# Fitting a minibinder to a bacterial isomerase

The surface this binder covers is a stretch of beta strands bordered by helices and loops, with both oily and charged side chains. It belongs to the Nudix hydrolase domain of isopentenyl-diphosphate Delta-isomerase from Streptomyces avermitilis. The binder is an 82-residue helical protein that initially meets it with its first two helices.

Target sequence: QLHRAFSVFLFDEQGRLLLQQRALGKYHSPGVWSNTCCGHPYPGEAPFAAAARRTHEELGVSPSLLAEAGTVRYNHPDPDSGLVEQEFNHLFVGLVQSPLRPDAEEIGDTAFVTAAELAERHAKDPFSSWFMTVLDAA

Starting binder: RSFFDILVDLAREARRRYGREAAQRFARLMLKLWAYAARGGDPSDLFGDDDDEMRRRLRRFFREALENGESPADAFRRLIRQ

A model of the two together, with the target as the first chain:
């Protein structure tokens, strides 16, 4: 099945990418790292509005220069279900200049990383299966 | 200074000089350049390794993309093809 989704990539003044880690108490994928913010629009909600809304809800920020960077169709097997998960994913990029206010029920940690630091983290820590696919499509 | 500090500086400059829509286009190009670097690409291959030269080449590249009406995707494809 095809699902609508969004993926947000925010950068700081030093050009580092903001990553989030799912809170360890979460039932699905606890402790998994990913890009700044991901989610699914509400029915009838434009992906831009969903991206801005959810970023504010999870991280307490309203990014500047938020712009759609394209879309990607994500098709990966889900080992738990045995099915292929399909998403039509709207990509957004922006800048963050204000302190974060992470929602501790959603987010266990955050990190601003350089491109080199991302490679090190990806080798050591659990990341969402879609992260590199989405980053490559950008 | 790193290449990415310069990118952020220029994104803000683009907003001041050309407005919000141009700055948003620059931000989309930033993601593509960041992804290029994350996959092992070297920005100095595209823009040189001196801060002043990087700034000049980035400004020229972005101005040309705006003047030509290029989408960020088309502008990036033109850049890496050089």
């Amino acid at each position: 099945q095809l699902h609508r989704a969004f993926s947000v990539f925010l950068f700081d003044e030093q050009g580092r990418l903001l990553l989030q880690q799912r809170a360890l108490g979460k039932y699905h994928s606890p402790g998994v790292w990913s890009n700044t913010c991901c989610g699914h629009p509400y029915p009838g909600e434009a992906p831009f509005a969903a991206a801005a809304r959810r970023t504010h809800e999870e991280l307490g920020v309203s990014p500047s220069l938020l712009a759609e960077a394209g879309t990607v169709r994500y098709n990966h097997p889900d080992p738990d279900s045995g099915l292929v998960e399909q998403e039509f994913n709207h990509l957004f990029v922006g800048l963050v200049q204000s302190p974060l206010r992470p929602d501790a029920e959603e987010i266990g940690d955050t990190a601003f990383v350089t491109a080199a630091e991302l490679a090190e983290r990806h080798a050591k820590d659990p990341f969402s299966s879609w992260f590199m696919t989405v980053l490559d499509a950008a | 200074r790193s290449f990415f500090d310069i990118l952020v500086d220029l994104a803000r400059e683009a907003r001041r000089r050309y407005g919000r829509e141009a700055a948003q286009r620059f931000a989309r190009l930033m993601l593509k350049l960041w992804a290029y670097a994350a996959r092992g690409g070297d920005p100095s291959d595209l823009f040189g390794d001196d801060d002043d030269e990087m700034r000049r080449r980035l400004r020229r590249f972005f101005r040309e993309a705006l003047e030509n009406g290029e989408s960020p995707a088309d502008a990036f494809r033109r850049l890496i093809r050089q």

Every structure and binding effect here is computed rather than measured, so any could be mistaken. Each mutant is made from the current lead, the best design so far, and compared with it.

## 1. F4N

Q: What does F4N do in the binder's first helix?

A: It is predicted to weaken binding. Both side chains lie against target G15, so the partner is unchanged. Glycine leaves its backbone exposed, and a broad ring may cover that spot better than a small polar amide. F4 stays.

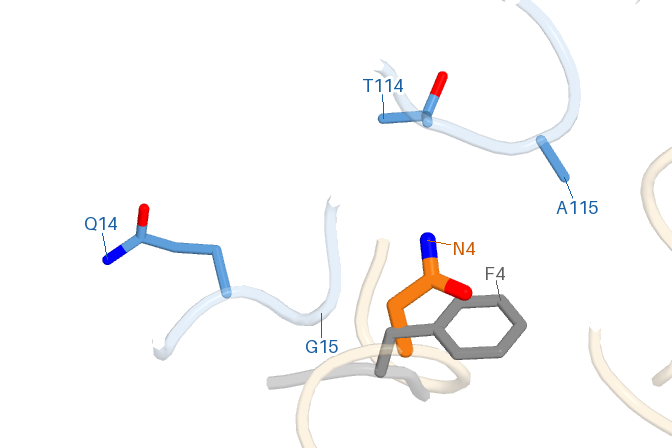
F4N near target Q14, G15, T114 and A115, with the old side chain in gray, the new one in orange and the target's residues in blue. Only one of the repeated predictions is pictured each time, with dashes for its possible hydrogen bonds; a bond that most other predictions lack is treated as absent in the text.

## 2. R39Y

Q: How does R39Y fare in the second helix?

A: This change is predicted to diminish binding. Binder R39 forms a salt bridge with target D136. Tyrosine hydrogen-bonds to that aspartate instead, resting against it and target M132. A stiff ring may suit this spot less than a flexible chain, and the lead keeps R39.

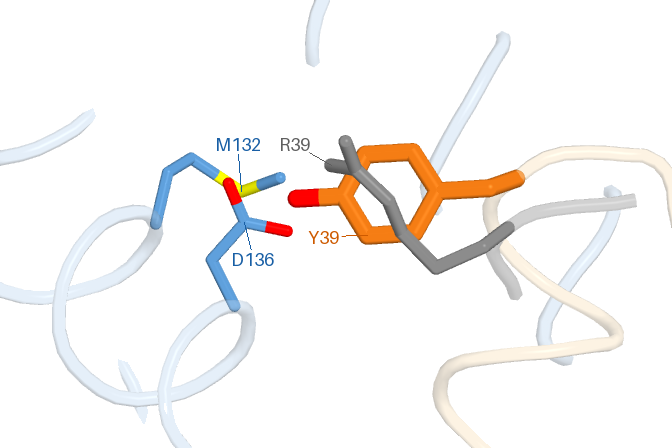
R39Y with target M132 and D136.

## 3. M30K

Q: What happens with M30K, also in the second helix?

A: The swap is predicted to weaken binding sharply. Binder M30 sits against the ring of target F11, whereas the lysine mutant has no reliable bound arrangement. Lysine is similarly long and flexible, but burying its charge against an oily surface is probably costly. M30 is retained.

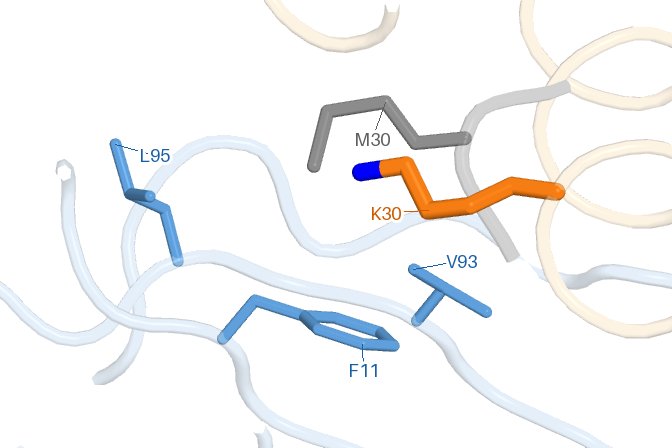
M30K with target F11, V93 and L95.

## 4. L31R

Q: And L31R, one position along?

A: Arginine is predicted to diminish binding greatly. Binder L31 nestles among target F9, F11, V93 and A138, all nonpolar. The mutant cannot be placed on the target with confidence, so its contacts are unknown. A bulky charged group likely has no good partner in that pocket, and L31 remains.

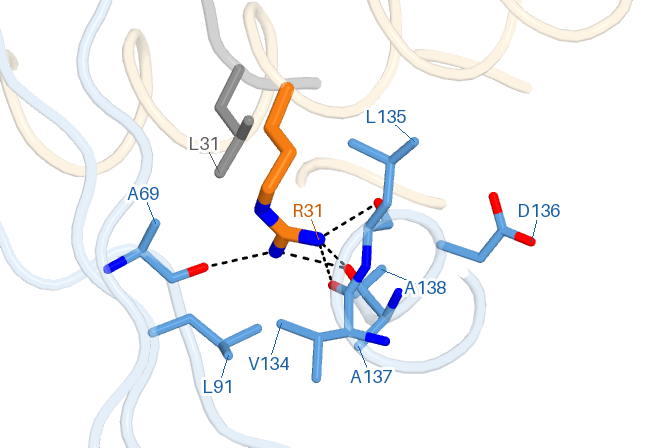
L31R with target A69, L91 and V134 through A138.

## 5. L31M

Q: How does L31M compare?

A: It is predicted to weaken binding. Methionine keeps the leucine's contacts with target F9, F11, V93 and A138 and also reaches L135. The contacts do not explain the setback, though a more flexible side chain may cost more to hold still in this setting. The lead is unchanged.

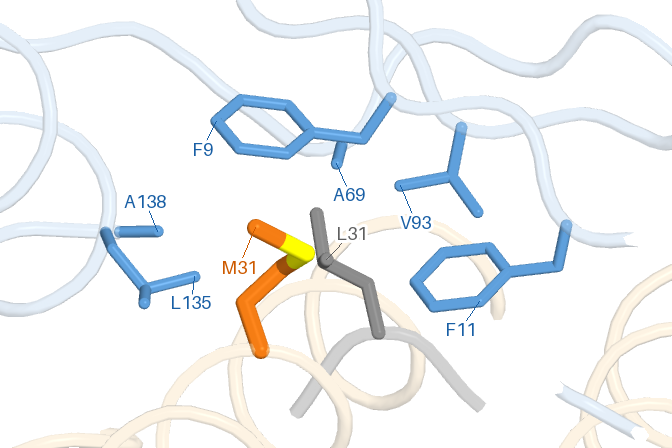
L31M with target F9, F11, A69, V93, L135 and A138.

## 6. F4V

Q: What comes of F4V?

A: Valine is predicted to diminish binding. It still touches target G15, but the interface shifts. Binder Q24 meets target A69, and binder R28 gains contact with L91 and a hydrogen bond to the T71 backbone. Meanwhile binder R12 loses its salt bridge to target E13, and binder L31 leaves V93.

Since asparagine also falls short, the ring's size and shape probably matter beyond its oiliness. F4 stays.

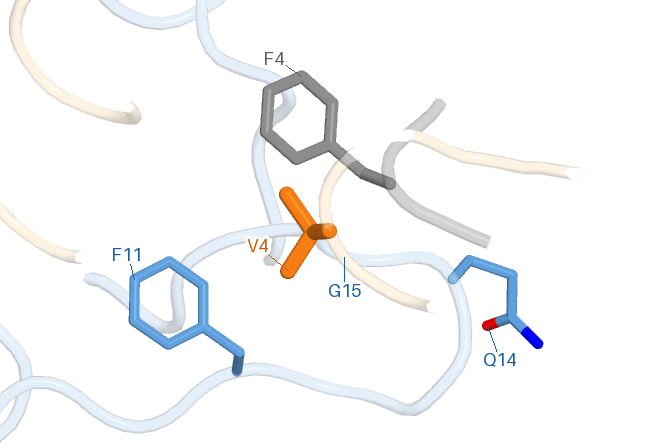
F4V with target F11, Q14 and G15.

## 7. Q24N

Q: What is the effect of Q24N in the second helix?

A: This change is predicted to boost binding greatly. Binder Q24 only grazes target A67. Asparagine, one carbon shorter, settles against target E68 and hydrogen-bonds to its backbone. Elsewhere, binder R28 and R77 gain hydrogen bonds to the backbones of target T71 and A138, and binder W34 reaches V113.

The shorter amide seems well placed for the strand's backbone and may let the whole binder seat better. This mutant becomes the current lead.

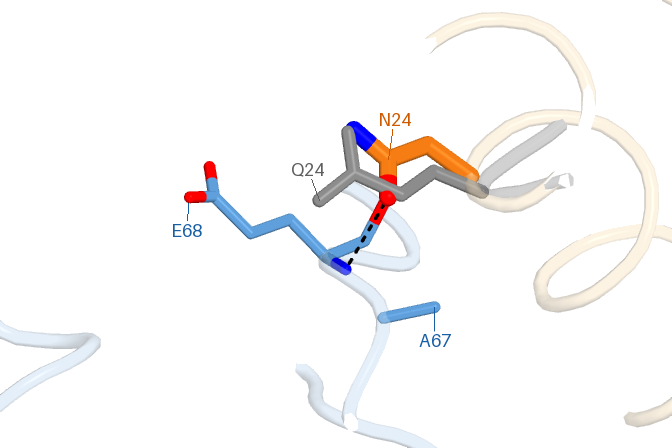
Q24N with target A67 and E68, the old binder laid onto the new pose.

## 8. A37E

Q: How does the lead respond to A37E, further along that helix?

A: Glutamate is predicted to weaken binding severely. Binder A37 just brushes target A115, while the larger glutamate presses against it. Binder L31 loses target F11, W34 loses V113, and R77 loses its bond to the A138 backbone. Alanine offers a charge nothing to pair with, and the added bulk may nudge the binder out of place. A37 is kept.

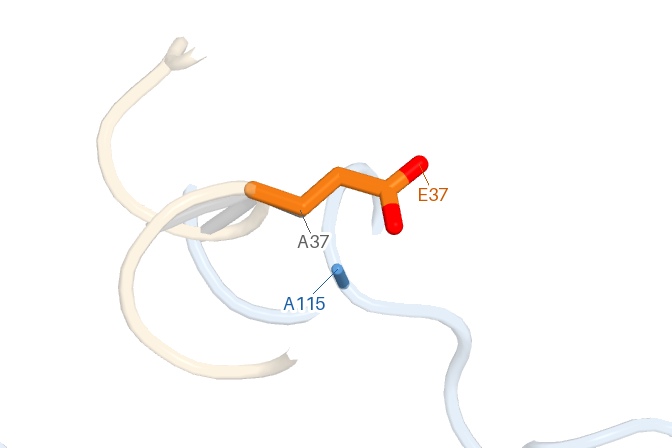
A37E with target A115.

## 9. R39V

Q: What does R39V do?

A: It is predicted to diminish binding substantially. The salt bridge to target D136 disappears, and valine finds no lasting partner. Binder R12 also loses target L95, L31 loses F11, and W34 loses V113. Valine's short reach and poor fit to helices could both contribute, so the missing charge need not be the cause. R39 stays.

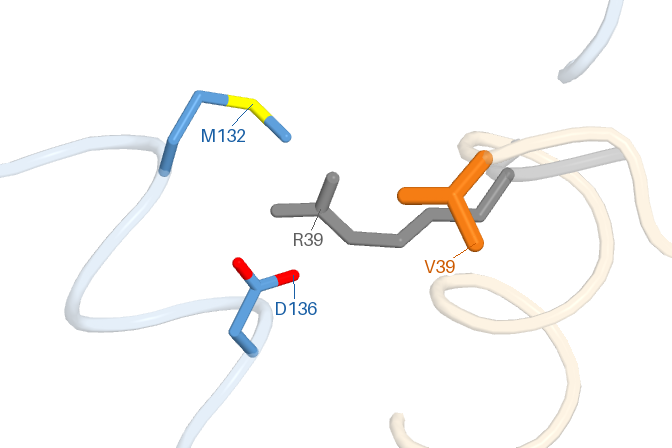
R39V with target M132 and D136.

## 10. F4Y

Q: What about F4Y, which adds a hydroxyl to the ring?

A: The mutant is predicted to weaken binding markedly. Tyrosine keeps target G15 and adds A115, while binder V8 picks up E13. However, binder W34 loses target V113, and R77 loses its hydrogen bond to A138. The hydroxyl may crowd the site or be buried without a partner. Being aromatic is apparently not enough, and F4 remains.

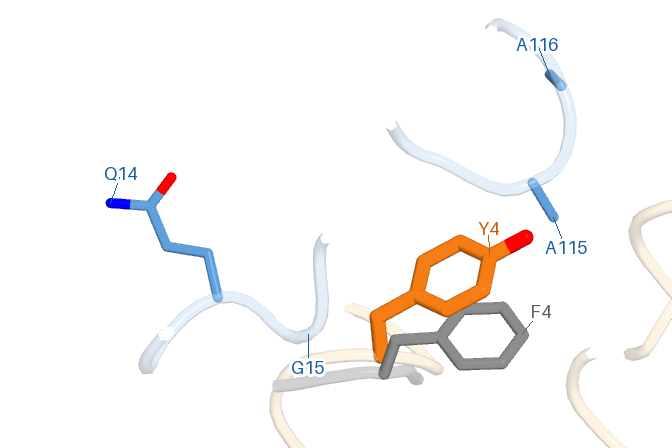
F4Y with target Q14, G15, A115 and A116.

## 11. A11F

Q: How does A11F play out in the binder's first helix?

A: Phenylalanine is predicted to strengthen binding. Binder A11 scarcely reaches target L65, but the new ring spreads across L65, A67, V93, G94 and L95. It appears to fill a nonpolar gap over the strands. That seems to outweigh losing binder R12's contact with target L65 and R77's bond to A138. A11F joins Q24N in the current lead.

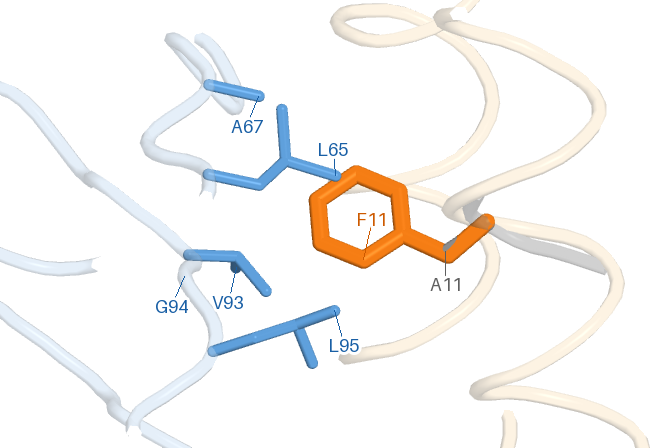
A11F with target L65, A67, V93, G94 and L95.

## 12. R12L

Q: What follows from R12L next door?

A: Predicted binding is essentially unchanged. Binder R12 forms a salt bridge with target E13 and leans on L95, and leucine preserves only the L95 contact. The bridge may be worth little because water competes for both charges, or leucine's oily surface may compensate. The lead keeps R12.

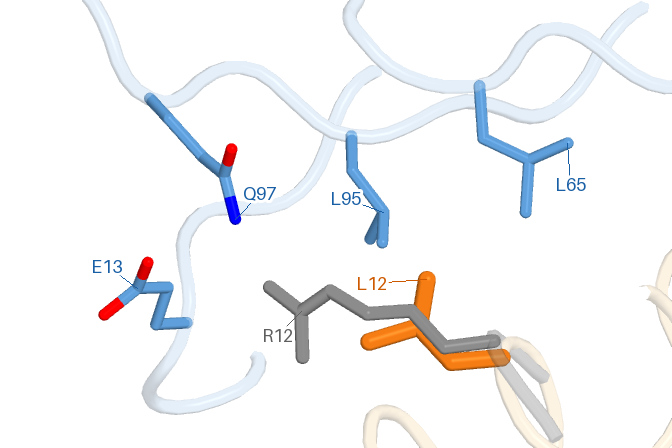
R12L with target E13, L65, L95 and Q97.

## 13. R15Q

Q: What does R15Q do, a helical turn further on?

A: It is predicted to leave binding about the same. Arginine and glutamine both rest on target L65. That contact probably uses the carbon stem they share, with little role for the charged tip. R15 is retained.

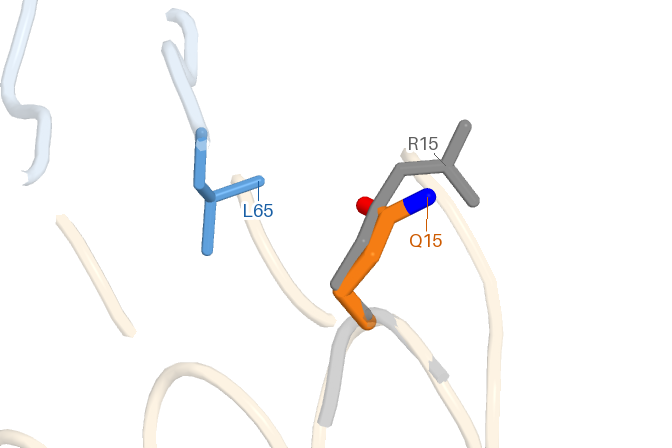
R15Q with target L65.

## 14. R39E

Q: How does the charge reversal R39E fare?

A: Predicted binding holds roughly steady. This is surprising, because the salt bridge with target D136 gives way to neighboring negative charges. The contacts do not account for it, but the bridge looks dispensable in this lead. Long, flexible, water-friendly side chains may suit the position better than tyrosine or valine, although those were tested on earlier leads. R39 stays.

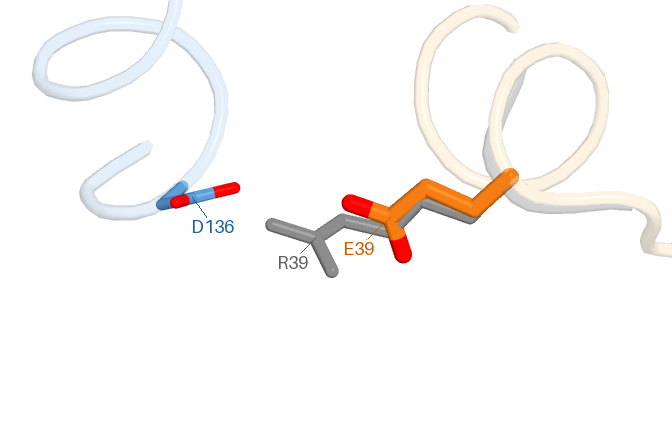
R39E with target D136.

## 15. W34I

Q: What happens with W34I in the second helix?

A: Isoleucine is predicted to boost binding. Binder W34 touches target F11, L17, T114, A115 and L118 and hydrogen-bonds to the G15 backbone. Isoleucine gives up that bond, keeps F11 and L17, and trades the rest for F9 and L135.

Binder S2, F3 and F4 now meet target T114, A115 and F11, respectively, while binder K32 loses its bond to A138 and A38 leaves A115. The smaller side chain seems to fit the hydrophobic core and let the start of the binder move closer. W34I is carried into the current lead.

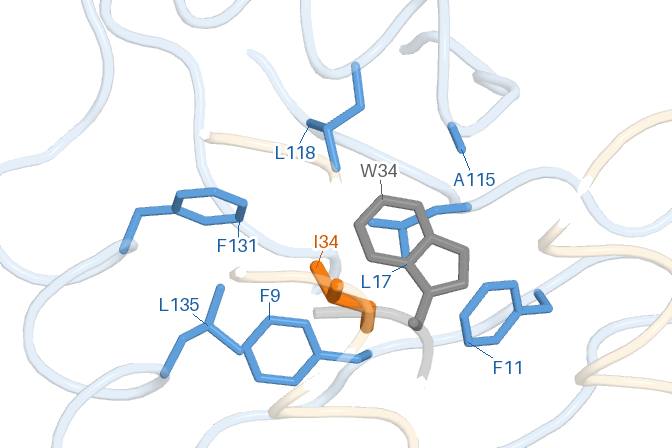
W34I with target F9, F11, L17, A115, L118, F131 and L135.

## 16. L31M

Q: What does L31M do in the current lead?

A: This time, predicted binding barely moves. Leucine and methionine both contact target F9, L91, V93, L135 and A138. The pocket's lining differs from that in the starting design, which may be why methionine is now tolerated. A change's effect can depend on its surroundings. With no gain, L31 stays.

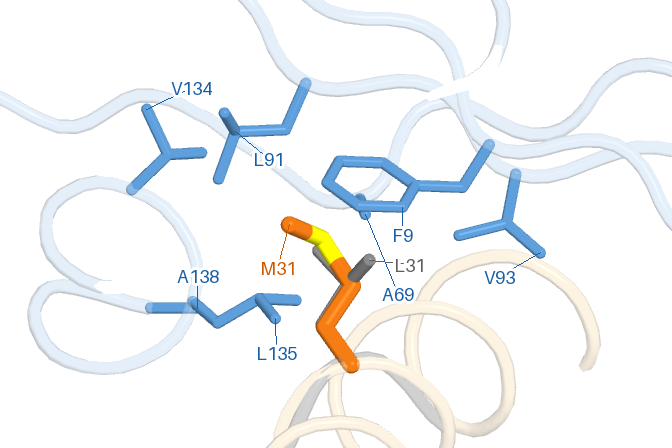
L31M with target F9, A69, L91, V93, V134, L135 and A138.

## What this target wants

The best design carries A11F, Q24N and W34I. Its modelled interface is confident, and it is predicted to bind far more strongly than the starting binder.

Final binder: RSFFDILVDLFREARRRYGREAANRFARLMLKLIAYAARGGDPSDLFGDDDDEMRRRLRRFFREALENGESPADAFRRLIRQ

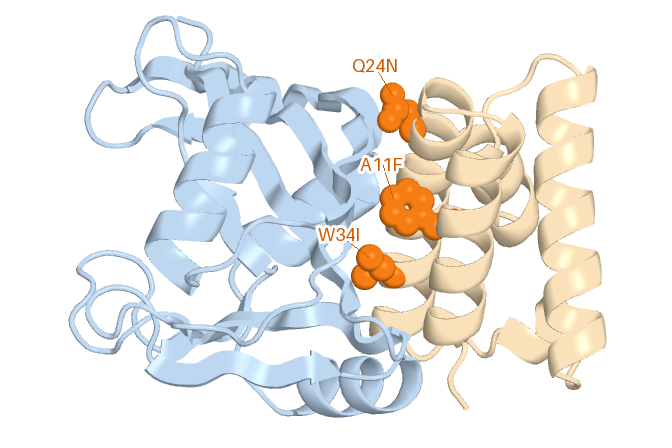
The final complex, with the target in pale blue, the binder in pale orange and the side chains that differ from the start as orange spheres.

The predictions favor a well-fitted hydrophobic core. Binder F11 covers the strands around target L65, V93 and L95, while binder M30, L31 and I34 share the patch formed by target F9, F11, L17, V93 and L135. Bigger is not always better: phenylalanine beats alanine at binder position 11, but isoleucine beats tryptophan at 34. At binder position 4, beside target G15, phenylalanine outperforms smaller residues and tyrosine alike.

At the polar edge, the predictions favor asparagine at binder position 24, bonded to the backbone of target E68. Binder positions 12, 15 and 39 can give up their positive charge with little predicted effect, though 39 seems to prefer a long, flexible polar side chain.

The changes they most disfavor are a positive charge at binder position 30 or 31, glutamate in place of the small A37, valine at 39 and tyrosine at 4.